# Designing a nanobody against a PadR family transcriptional regulator

The surface covered by this nanobody is mostly helical, with a short loop alongside, and it mixes aromatic and aliphatic side chains with many charged ones. It belongs to the target, a PadR family transcriptional regulator.

Target sequence: MDDLTGLQRDLLFAVAGQDDPHYLAIKQDLQAYYEKAIYNGHDREFRTRRLFPNLDTLIEKELVERERRGQDMDRYHVTDEGYRVIDERHAWERERVDR

Starting nanobody: EVQLLESGGGLVQPGGSLRLSCAASGRKFRSLRLAWFRQAPGKERELVSEITLTSRTRYADSVKGRFTISRDNSKNTLYLQMNSLKPEDTAVYYCNAGTLSLSSSNEYWGQGTLVTVSS

Computed backbone of the complex, before any changes:
């Protein structure tokens, strides 16, 4: 079953999109994405202090691996299963117009 | 930024085969959506084949059964195996990549490689 929240799915995409996937790069990508949506209201899933618990959930589900480097230098890498999840969601959301 | 460089084009007789390669520069190859397009002289560019992050494939009807797209994530390379080539396959073939990003997404194109199938 797909048990990811919307924030967890967005976080997985943010991790996959970084050349250097450290916490700050991931956070900044999410902030940029949600700032467009936040102009009209508040979104509790956007709060940056909620990012570590959601990253931990992705790690528990084996969608993301943490590379320990100490302090704030850890890196986060999408696993093969994580790429499968991204691929399925991407195909679901793709426009199906084949010319 | 992603840079794409195609190779493997050339002159081939009908019924022959060619294998195209597209070398991608970048550490995010695993996250790229990849495709081959082609453009015949005087015609619009058209999709030939595409491959997902988990190697699921789609093909234009005109090439199904003859062309095979694949990717090698360890070599950052996209391939197109072209068998049973026909004169109508003559075109410049382009590698295409799309990046994943929440805040934006970008599309990149190679410079192309010419395939000529002489009848």
């Amino acid at each position: 079953m797909d048990d990811l929240t919307g924030l967890q799915r967005d976080l997985l995409f943010a991790v996959a999109g970084q050349d250097d996937p450290h916490y700050l790069a991931i956070k900044q990508d999410l902030q940029a994405y949600y700032e467009k949506a936040i102009y009209n209201g508040h979104d509790r899933e956007f709060r940056t202090r909620r990012l570590f618990p959601n990253l931990d959930t992705l790690i528990e589900k084996e969608l993301v691996e943490r590379e320990r480097r100490g302090q704030d230098m850890d890196r986060y890498h999408v696993t093969d299963e994580g790429y499968r999840v991204i691929d399925e969601r991407h195909a679901w959301e793709r426009e199906r117009v084949d010319r | 930024e992603v840079q794409l460089l195609e190779s493997g084009g050339g002159l081939v007789q009908p019924g022959g085969s060619l294998r195209l390669s597209c070398a991608a520069s970048g550490r995010k190859f695993r996250s790229l959506r990849l495709a081959w397009f082609r453009q015949a002289p005087g015609k619009e560019r058209e999709l030939v084949s595409e491959i997902t992050l988990t190697s699921r494939t789609r093909y234009a009807d005109s090439v199904k059964g003859r062309f095979t797209i694949s990717r090698d994530n360890s070599k950052n390379t996209l391939y197109l195996q072209m068998n049973s080539l026909k004169p109508e396959d003559t075109a410049v073939y382009y590698c295409n990549a799309g990046t994943l990003s929440l805040s934006s997404s970008n599309e990149y194109w190679g410079q192309g490689t010419l395939v000529t199938v002489s009848s």

Structures and outcomes here were all computed, not measured: each effect reflects how a structure prediction model scored the interface. Numbering is sequential along each chain rather than by an antibody scheme. Substituted residues are the binder's, and the residues they touch are the target's. Each design was built on the running best and compared with it, beginning with the starting nanobody.

1. Ser31→Leu + Leu102→Glu changed the binding loops CDR1 and CDR3 of a nanobody with no reliable pose, and so no known contacts. The design ranked worse and was dropped. It too lacked a dependable pose, leaving no contacts to explain the result.

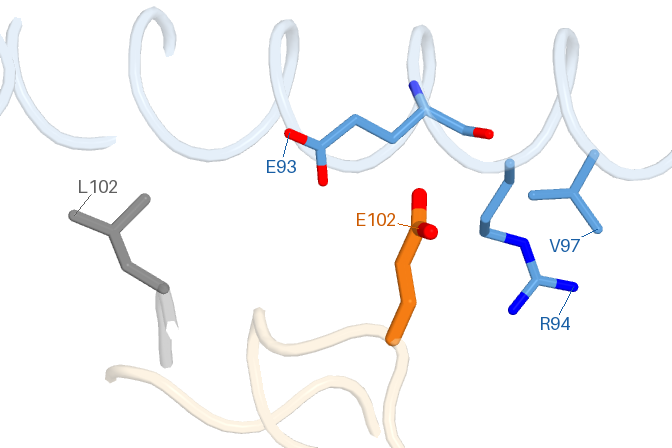
Leu102→Glu with target Glu93, Arg94 and Val97, the old binder overlaid on the new pose; in close-ups the old side chain is gray, the new one orange and target residues blue. Dashes in these pictures mark polar contacts in a single prediction; some don't hold up in repeat predictions, and the text doesn't count them.

2. Leu100→Ile + Leu102→Ile + Ser103→Leu altered three CDR3 residues, again without known contacts. This design scored above the start and became the running best. Ile100 packed against Phe13 and His90, Ile102 against Asp10, Ala14, Asp29 and Tyr33, and Leu103 against Ala32 and Tyr33. Together, these nonpolar side chains probably anchored the loop.

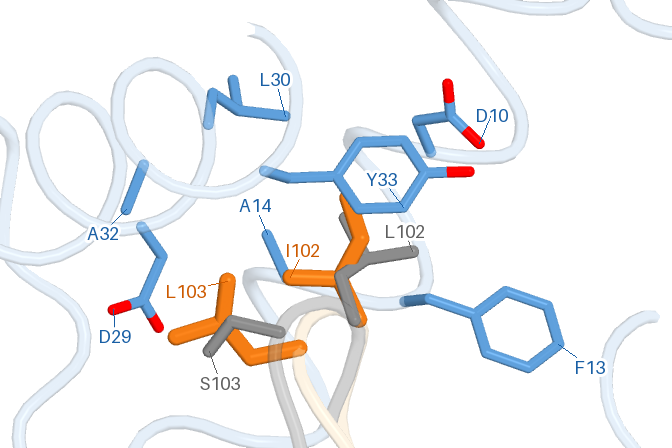
Leu102→Ile + Ser103→Leu with target Asp10, Phe13, Ala14, Asp29, Ala32 and Tyr33.

3. Arg27→His + Lys28→Ile + Thr54→Val + Ile102→Arg touched all three loops. Arg27 and Lys28 had hydrogen-bonded to the target's Gly17–Asp19 stretch, Thr54 to Asp87, and Ile102 had lain against Tyr33 and its neighbors. The result was inferior by the score, and the pose became uncertain. No single substitution could be blamed.

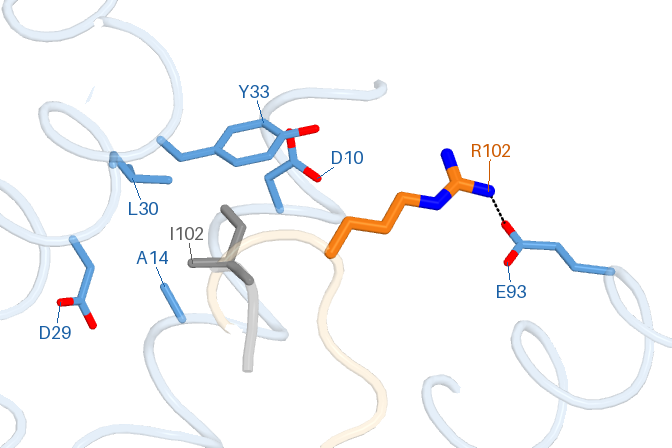
Ile102→Arg with target Asp10, Ala14, Asp29, Leu30 and Tyr33.

4. Thr54→Ser + Gly98→Ile changed a CDR2 residue touching Tyr83, Arg84 and Asp87, and a CDR3 glycine with no steady partner. It ranked better and was kept. Ser54 preserved both hydrogen bonds to Asp87, while Ile98 reached Arg94. The added packing may have helped, though neither substitution was tested alone.

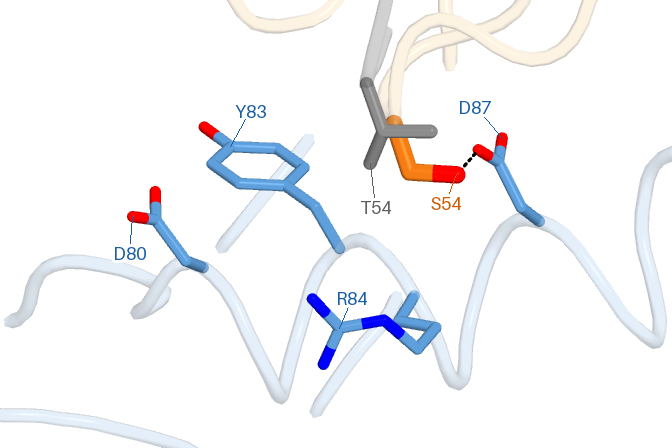
Thr54→Ser with target Asp80, Tyr83, Arg84 and Asp87.

5. Lys28→Ile + Ile98→Asp + Ile102→Trp replaced residues contacting Gln18 and Asp19, Arg94, and the Tyr33 patch, respectively. The design scored far below the running best. No trustworthy pose remained, so a misplaced charge or excess bulk could only be suspected.

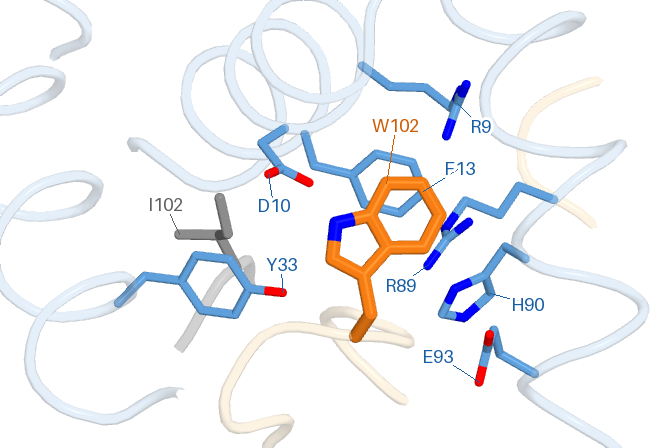
Ile102→Trp, overlaid on the earlier pose, with target Asp10, Phe13, Tyr33 and His90.

6. Arg30→Val + Ser54→Gly replaced an arginine salt-bridged to Asp80 and the serine bonded to Asp87. This ranked far worse, with no settled pose. Glycine may have loosened CDR2, but the change at position 30 could also have contributed.

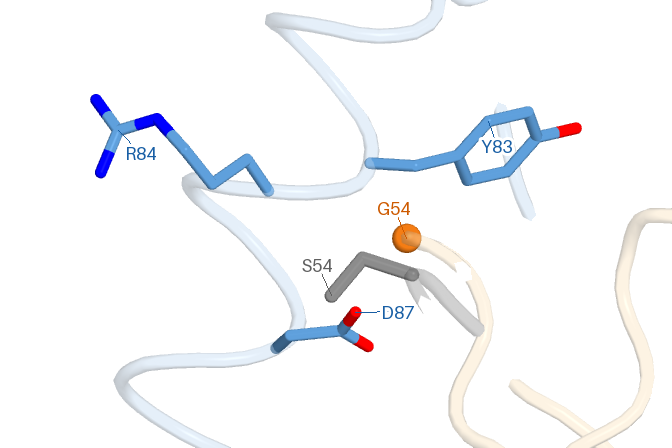
Ser54→Gly with target Tyr83, Arg84 and Asp87.

7. Leu53→Phe + Ser105→Phe enlarged a CDR2 residue resting on Tyr83 and Asp87 and a CDR3 residue grazing His90. The pair was superior by the score and was carried forward. The pose shifted: Phe53 added Ile86 and His90 to its contacts, and Phe105 met Phe13, Ile86, Arg89, His90 and Glu93. The two rings probably covered a broad patch that smaller side chains had left exposed.

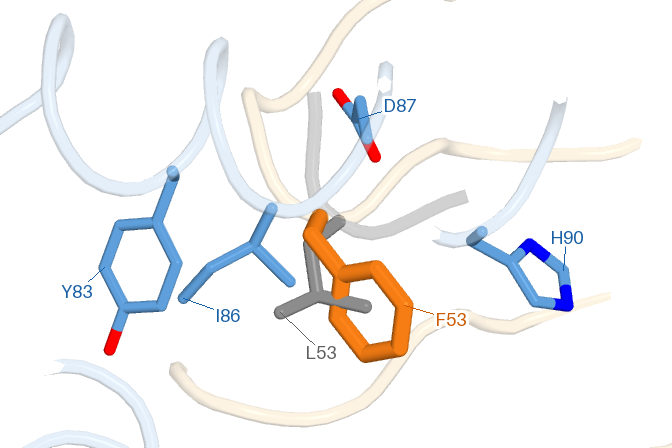
Leu53→Phe with target Tyr83, Ile86, Asp87 and His90.

8. Arg30→Ser + Ser104→Arg changed a residue now only packing on Tyr83 and another that brushed Phe13. The design ranked better and became the running best. Ser30 had no steady contact and Arg104 only skimmed Tyr33, so the contacts did not explain the gain. Added positive charge near an acidic surface was no simple explanation either, since net charge was unchanged.

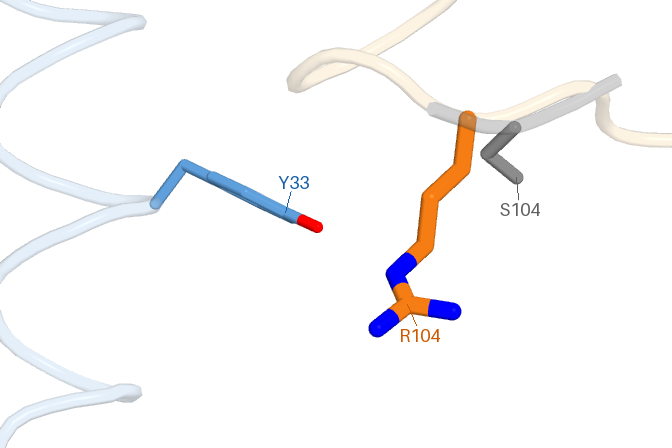
Ser104→Arg with target Tyr33.

9. Lys28→Arg + Thr52→Ser made conservative changes to residues touching Asp19 and Asp87, respectively. It scored about level with the running best and was not kept. Arg28 gained a salt bridge to Asp19 and a hydrogen bond to the Ala16 backbone, while Ser52 still bonded to Asp87. Exposed polar contacts compete with water, which may be why they added little.

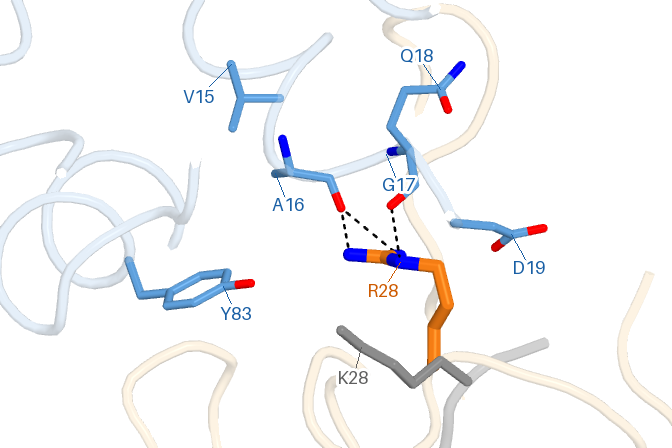
Lys28→Arg with target Ala16, Gly17, Gln18 and Asp19.

10. Arg27→Asn + Arg56→Tyr replaced arginines in CDR1 and CDR2 that formed salt bridges with Asp19 and Asp80, respectively. This design was inferior by the score. Neither replacement held a steady contact, and losing both charges beside acidic residues was a plausible cause.

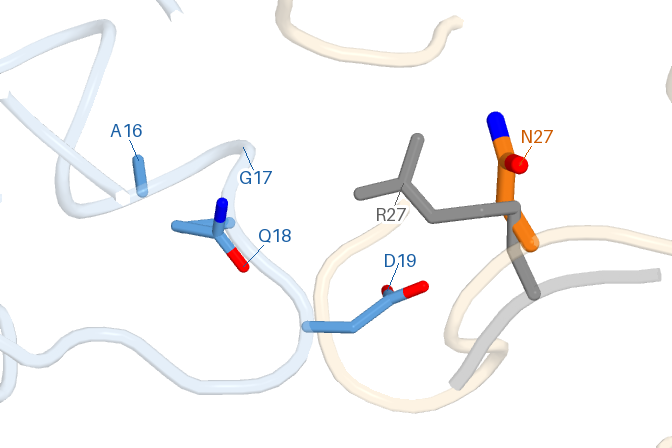
Arg27→Asn with target Ala16, Gly17, Gln18 and Asp19.

11. Thr52→His + Phe53→Gly changed a hydrogen-bond partner of Asp87 and the ring spanning Tyr83 to His90. It ranked far worse. In a shifted pose, His52 still bonded to Asp87, but Gly53 scarcely reached Tyr83. The lost aromatic packing was the likelier culprit.

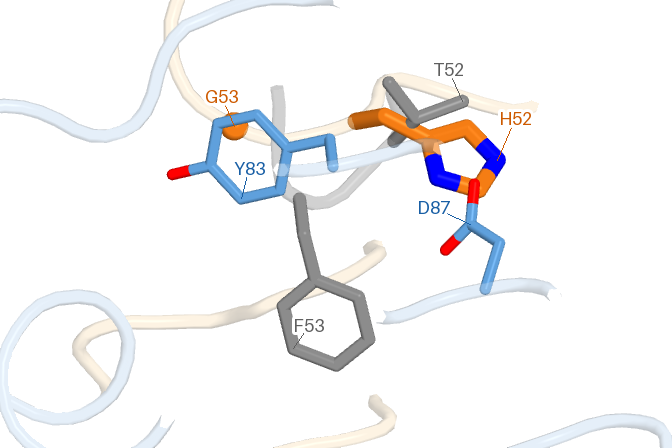
Thr52→His + Phe53→Gly with target Tyr83 and Asp87, the old binder overlaid on the new pose.

12. Phe53→Leu + Arg104→Ser restored two starting residues, replacing that same ring and the arginine near Tyr33. The score fell far below that of the running best, and the pose became unreliable. Both residues had been tolerated earlier, so the newer arrangement may have depended on Phe53, Arg104 or both.

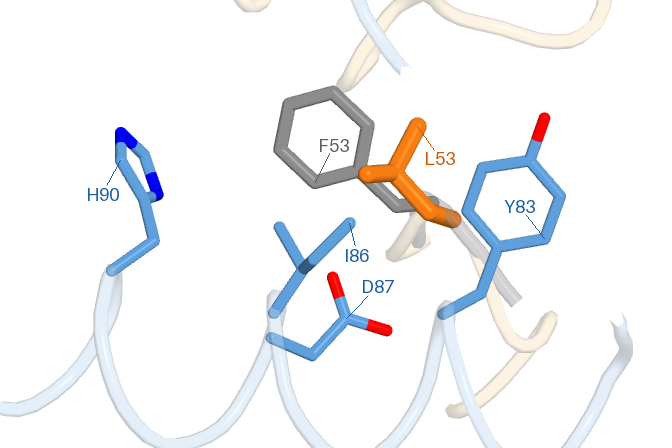
Phe53→Leu with target Tyr83, Ile86, Asp87 and His90.

13. Ser31→Lys + Ile98→Gln + Phe105→Ser changed a serine lightly touching Asp19 and Tyr83, an isoleucine now on His90, and the ring between Phe13 and Glu93. The design ranked worse. Lys31 hydrogen-bonded to the Gln18 backbone and Gln98 to His90 and Arg94, but Ser105 made no lasting contact. The new bonds apparently could not make up for the lost packing.

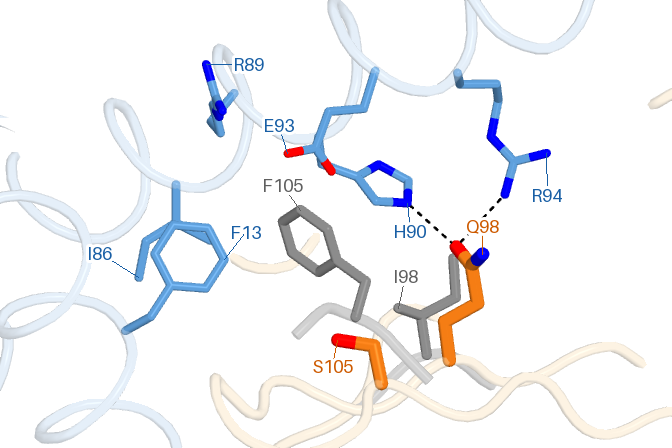
Ile98→Gln + Phe105→Ser with target Phe13, Ile86, Arg89, His90, Glu93 and Arg94.

14. Arg27→Val + Ser54→Pro replaced residues bonded to Gly17 and Asp19, and to Asp87, respectively. It was far inferior by the score. The pose moved, Val27 lost touch with the target, and Pro54 met only Asp80. Proline has no backbone NH to donate, which probably disrupted CDR2's hold on Asp87; the binder's Thr52 lost its bond there too.

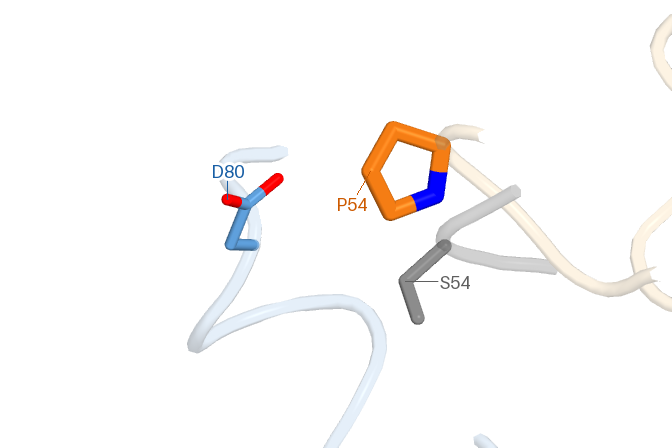
Ser54→Pro with target Asp80, the old binder overlaid on the new pose.

15. Ser54→Lys + Arg56→Asn changed the serine at Asp87 and the arginine lying against Asp80 and Arg84. This scored below the running best. Lys54 kept the backbone bond to Asp87 but not the side-chain one, and Asn56 had no steady partner. As in design 10, losing Arg56 may have mattered, as might placing lysine beside the positive Arg84.

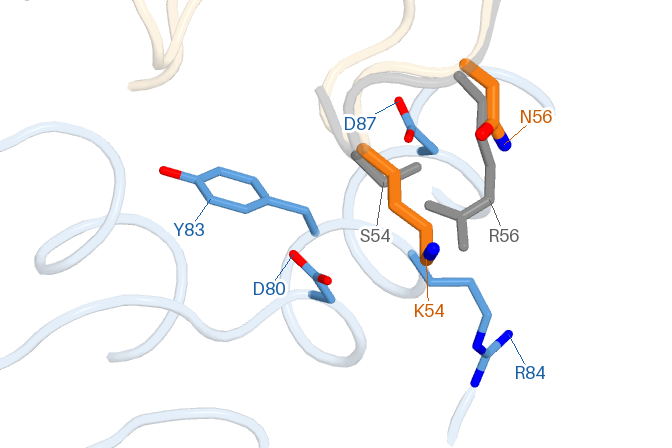
Ser54→Lys + Arg56→Asn with target Asp80, Tyr83, Arg84 and Asp87.

16. Ile100→Leu + Phe105→Trp altered two CDR3 residues that both packed on Phe13 and Ile86. The design ranked far worse. Leu100 lost contact with Gly17, whereas Trp105 kept every partner and added a hydrogen bond to Glu93. The binder's Phe53 also left Tyr83. Such modest changes hardly explained the drop, though a poorer fit of shapes was possible.

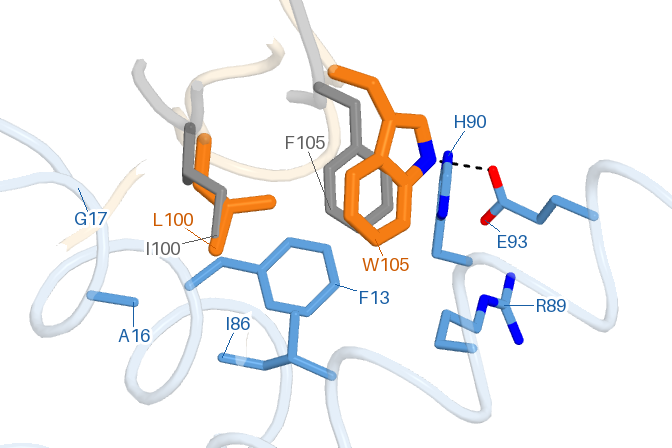
Ile100→Leu + Phe105→Trp with target Phe13, Gly17, Ile86, His90 and Glu93.

17. Arg27→Ile + Ser54→Ala again replaced the partners of Gly17, Asp19 and Asp87. The score was about unchanged, and the running best stayed. Ile27 made no steady contact, while Ala54 kept its packing and its backbone bond to Asp87. Arg27 and the serine hydroxyl thus seemed dispensable, pointing toward Arg56→Tyr in design 10 and proline in design 14 as the costlier substitutions.

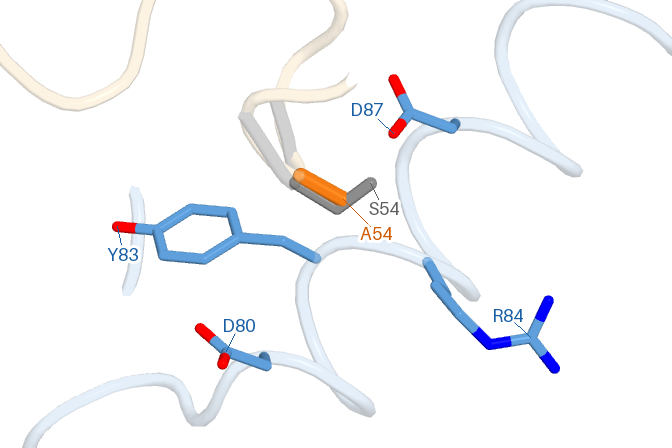
Ser54→Ala with target Asp80, Tyr83, Arg84 and Asp87.

18. Phe29→Ile + Thr52→Ser + Thr99→Ala + Ile102→Asn changed two residues without steady contacts (29 and 99), one bonded to Asp87 (52) and one resting on Tyr33 (102). It was superior by the score and was kept. Ser52 retained its bond, Asn102 only grazed Tyr33, and the binder's Arg27 gained contacts with Ala16 and Gly17. Subtle reshaping of the loops was possible, but the contacts gave no clear explanation.

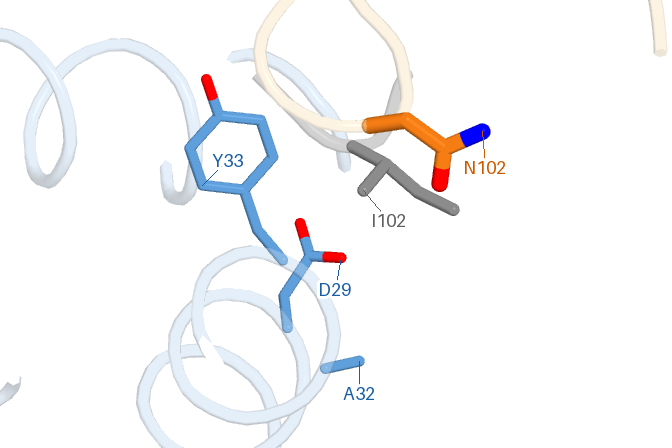
Ile102→Asn with target Asp29, Ala32 and Tyr33.

Design 18 was the best overall, ranking far better than the start, with a confidently predicted interface. It combined the substitutions of designs 2, 4, 7, 8 and 18, with asparagine superseding isoleucine at position 102.

Final nanobody: EVQLLESGGGLVQPGGSLRLSCAASGRKISSLRLAWFRQAPGKERELVSEISFSSRTRYADSVKGRFTISRDNSKNTLYLQMNSLKPEDTAVYYCNAIAISNLRFNEYWGQGTLVTVSS

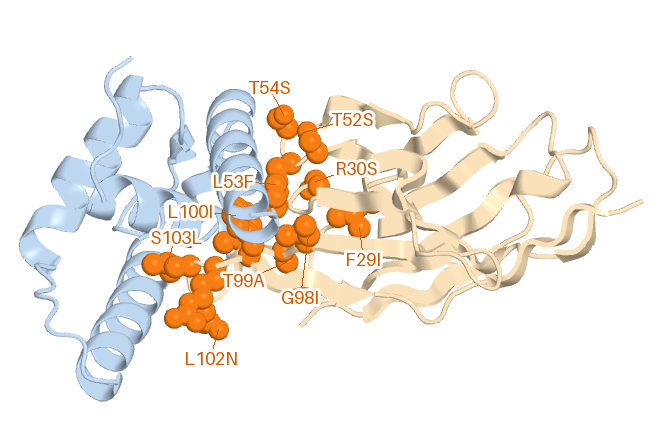
The final complex, with the target pale blue, the binder pale orange and side chains that differ from the start as orange spheres.

For this target, the predictions favor close nonpolar packing around its Phe13, Tyr83, Ile86 and His90. On the binder, that means phenylalanine at 53 and 105 and isoleucine at 98 and 100, with Leu103 covering the target's Ala14, Leu30 and Tyr33. They also favor CDR2 hydrogen bonds to the target's Asp87, from serine or threonine at 52 and the backbone at 53 and 54, with a small side chain such as serine or alanine at 54. Arg56 appears worth keeping, while added CDR1 contacts near the target's Asp19 brought no clear gain. Although these substitutions were always tested in combination, the predictions argue against glycine or proline at 54, shrinking either phenylalanine, and pairing leucine at 100 with tryptophan at 105.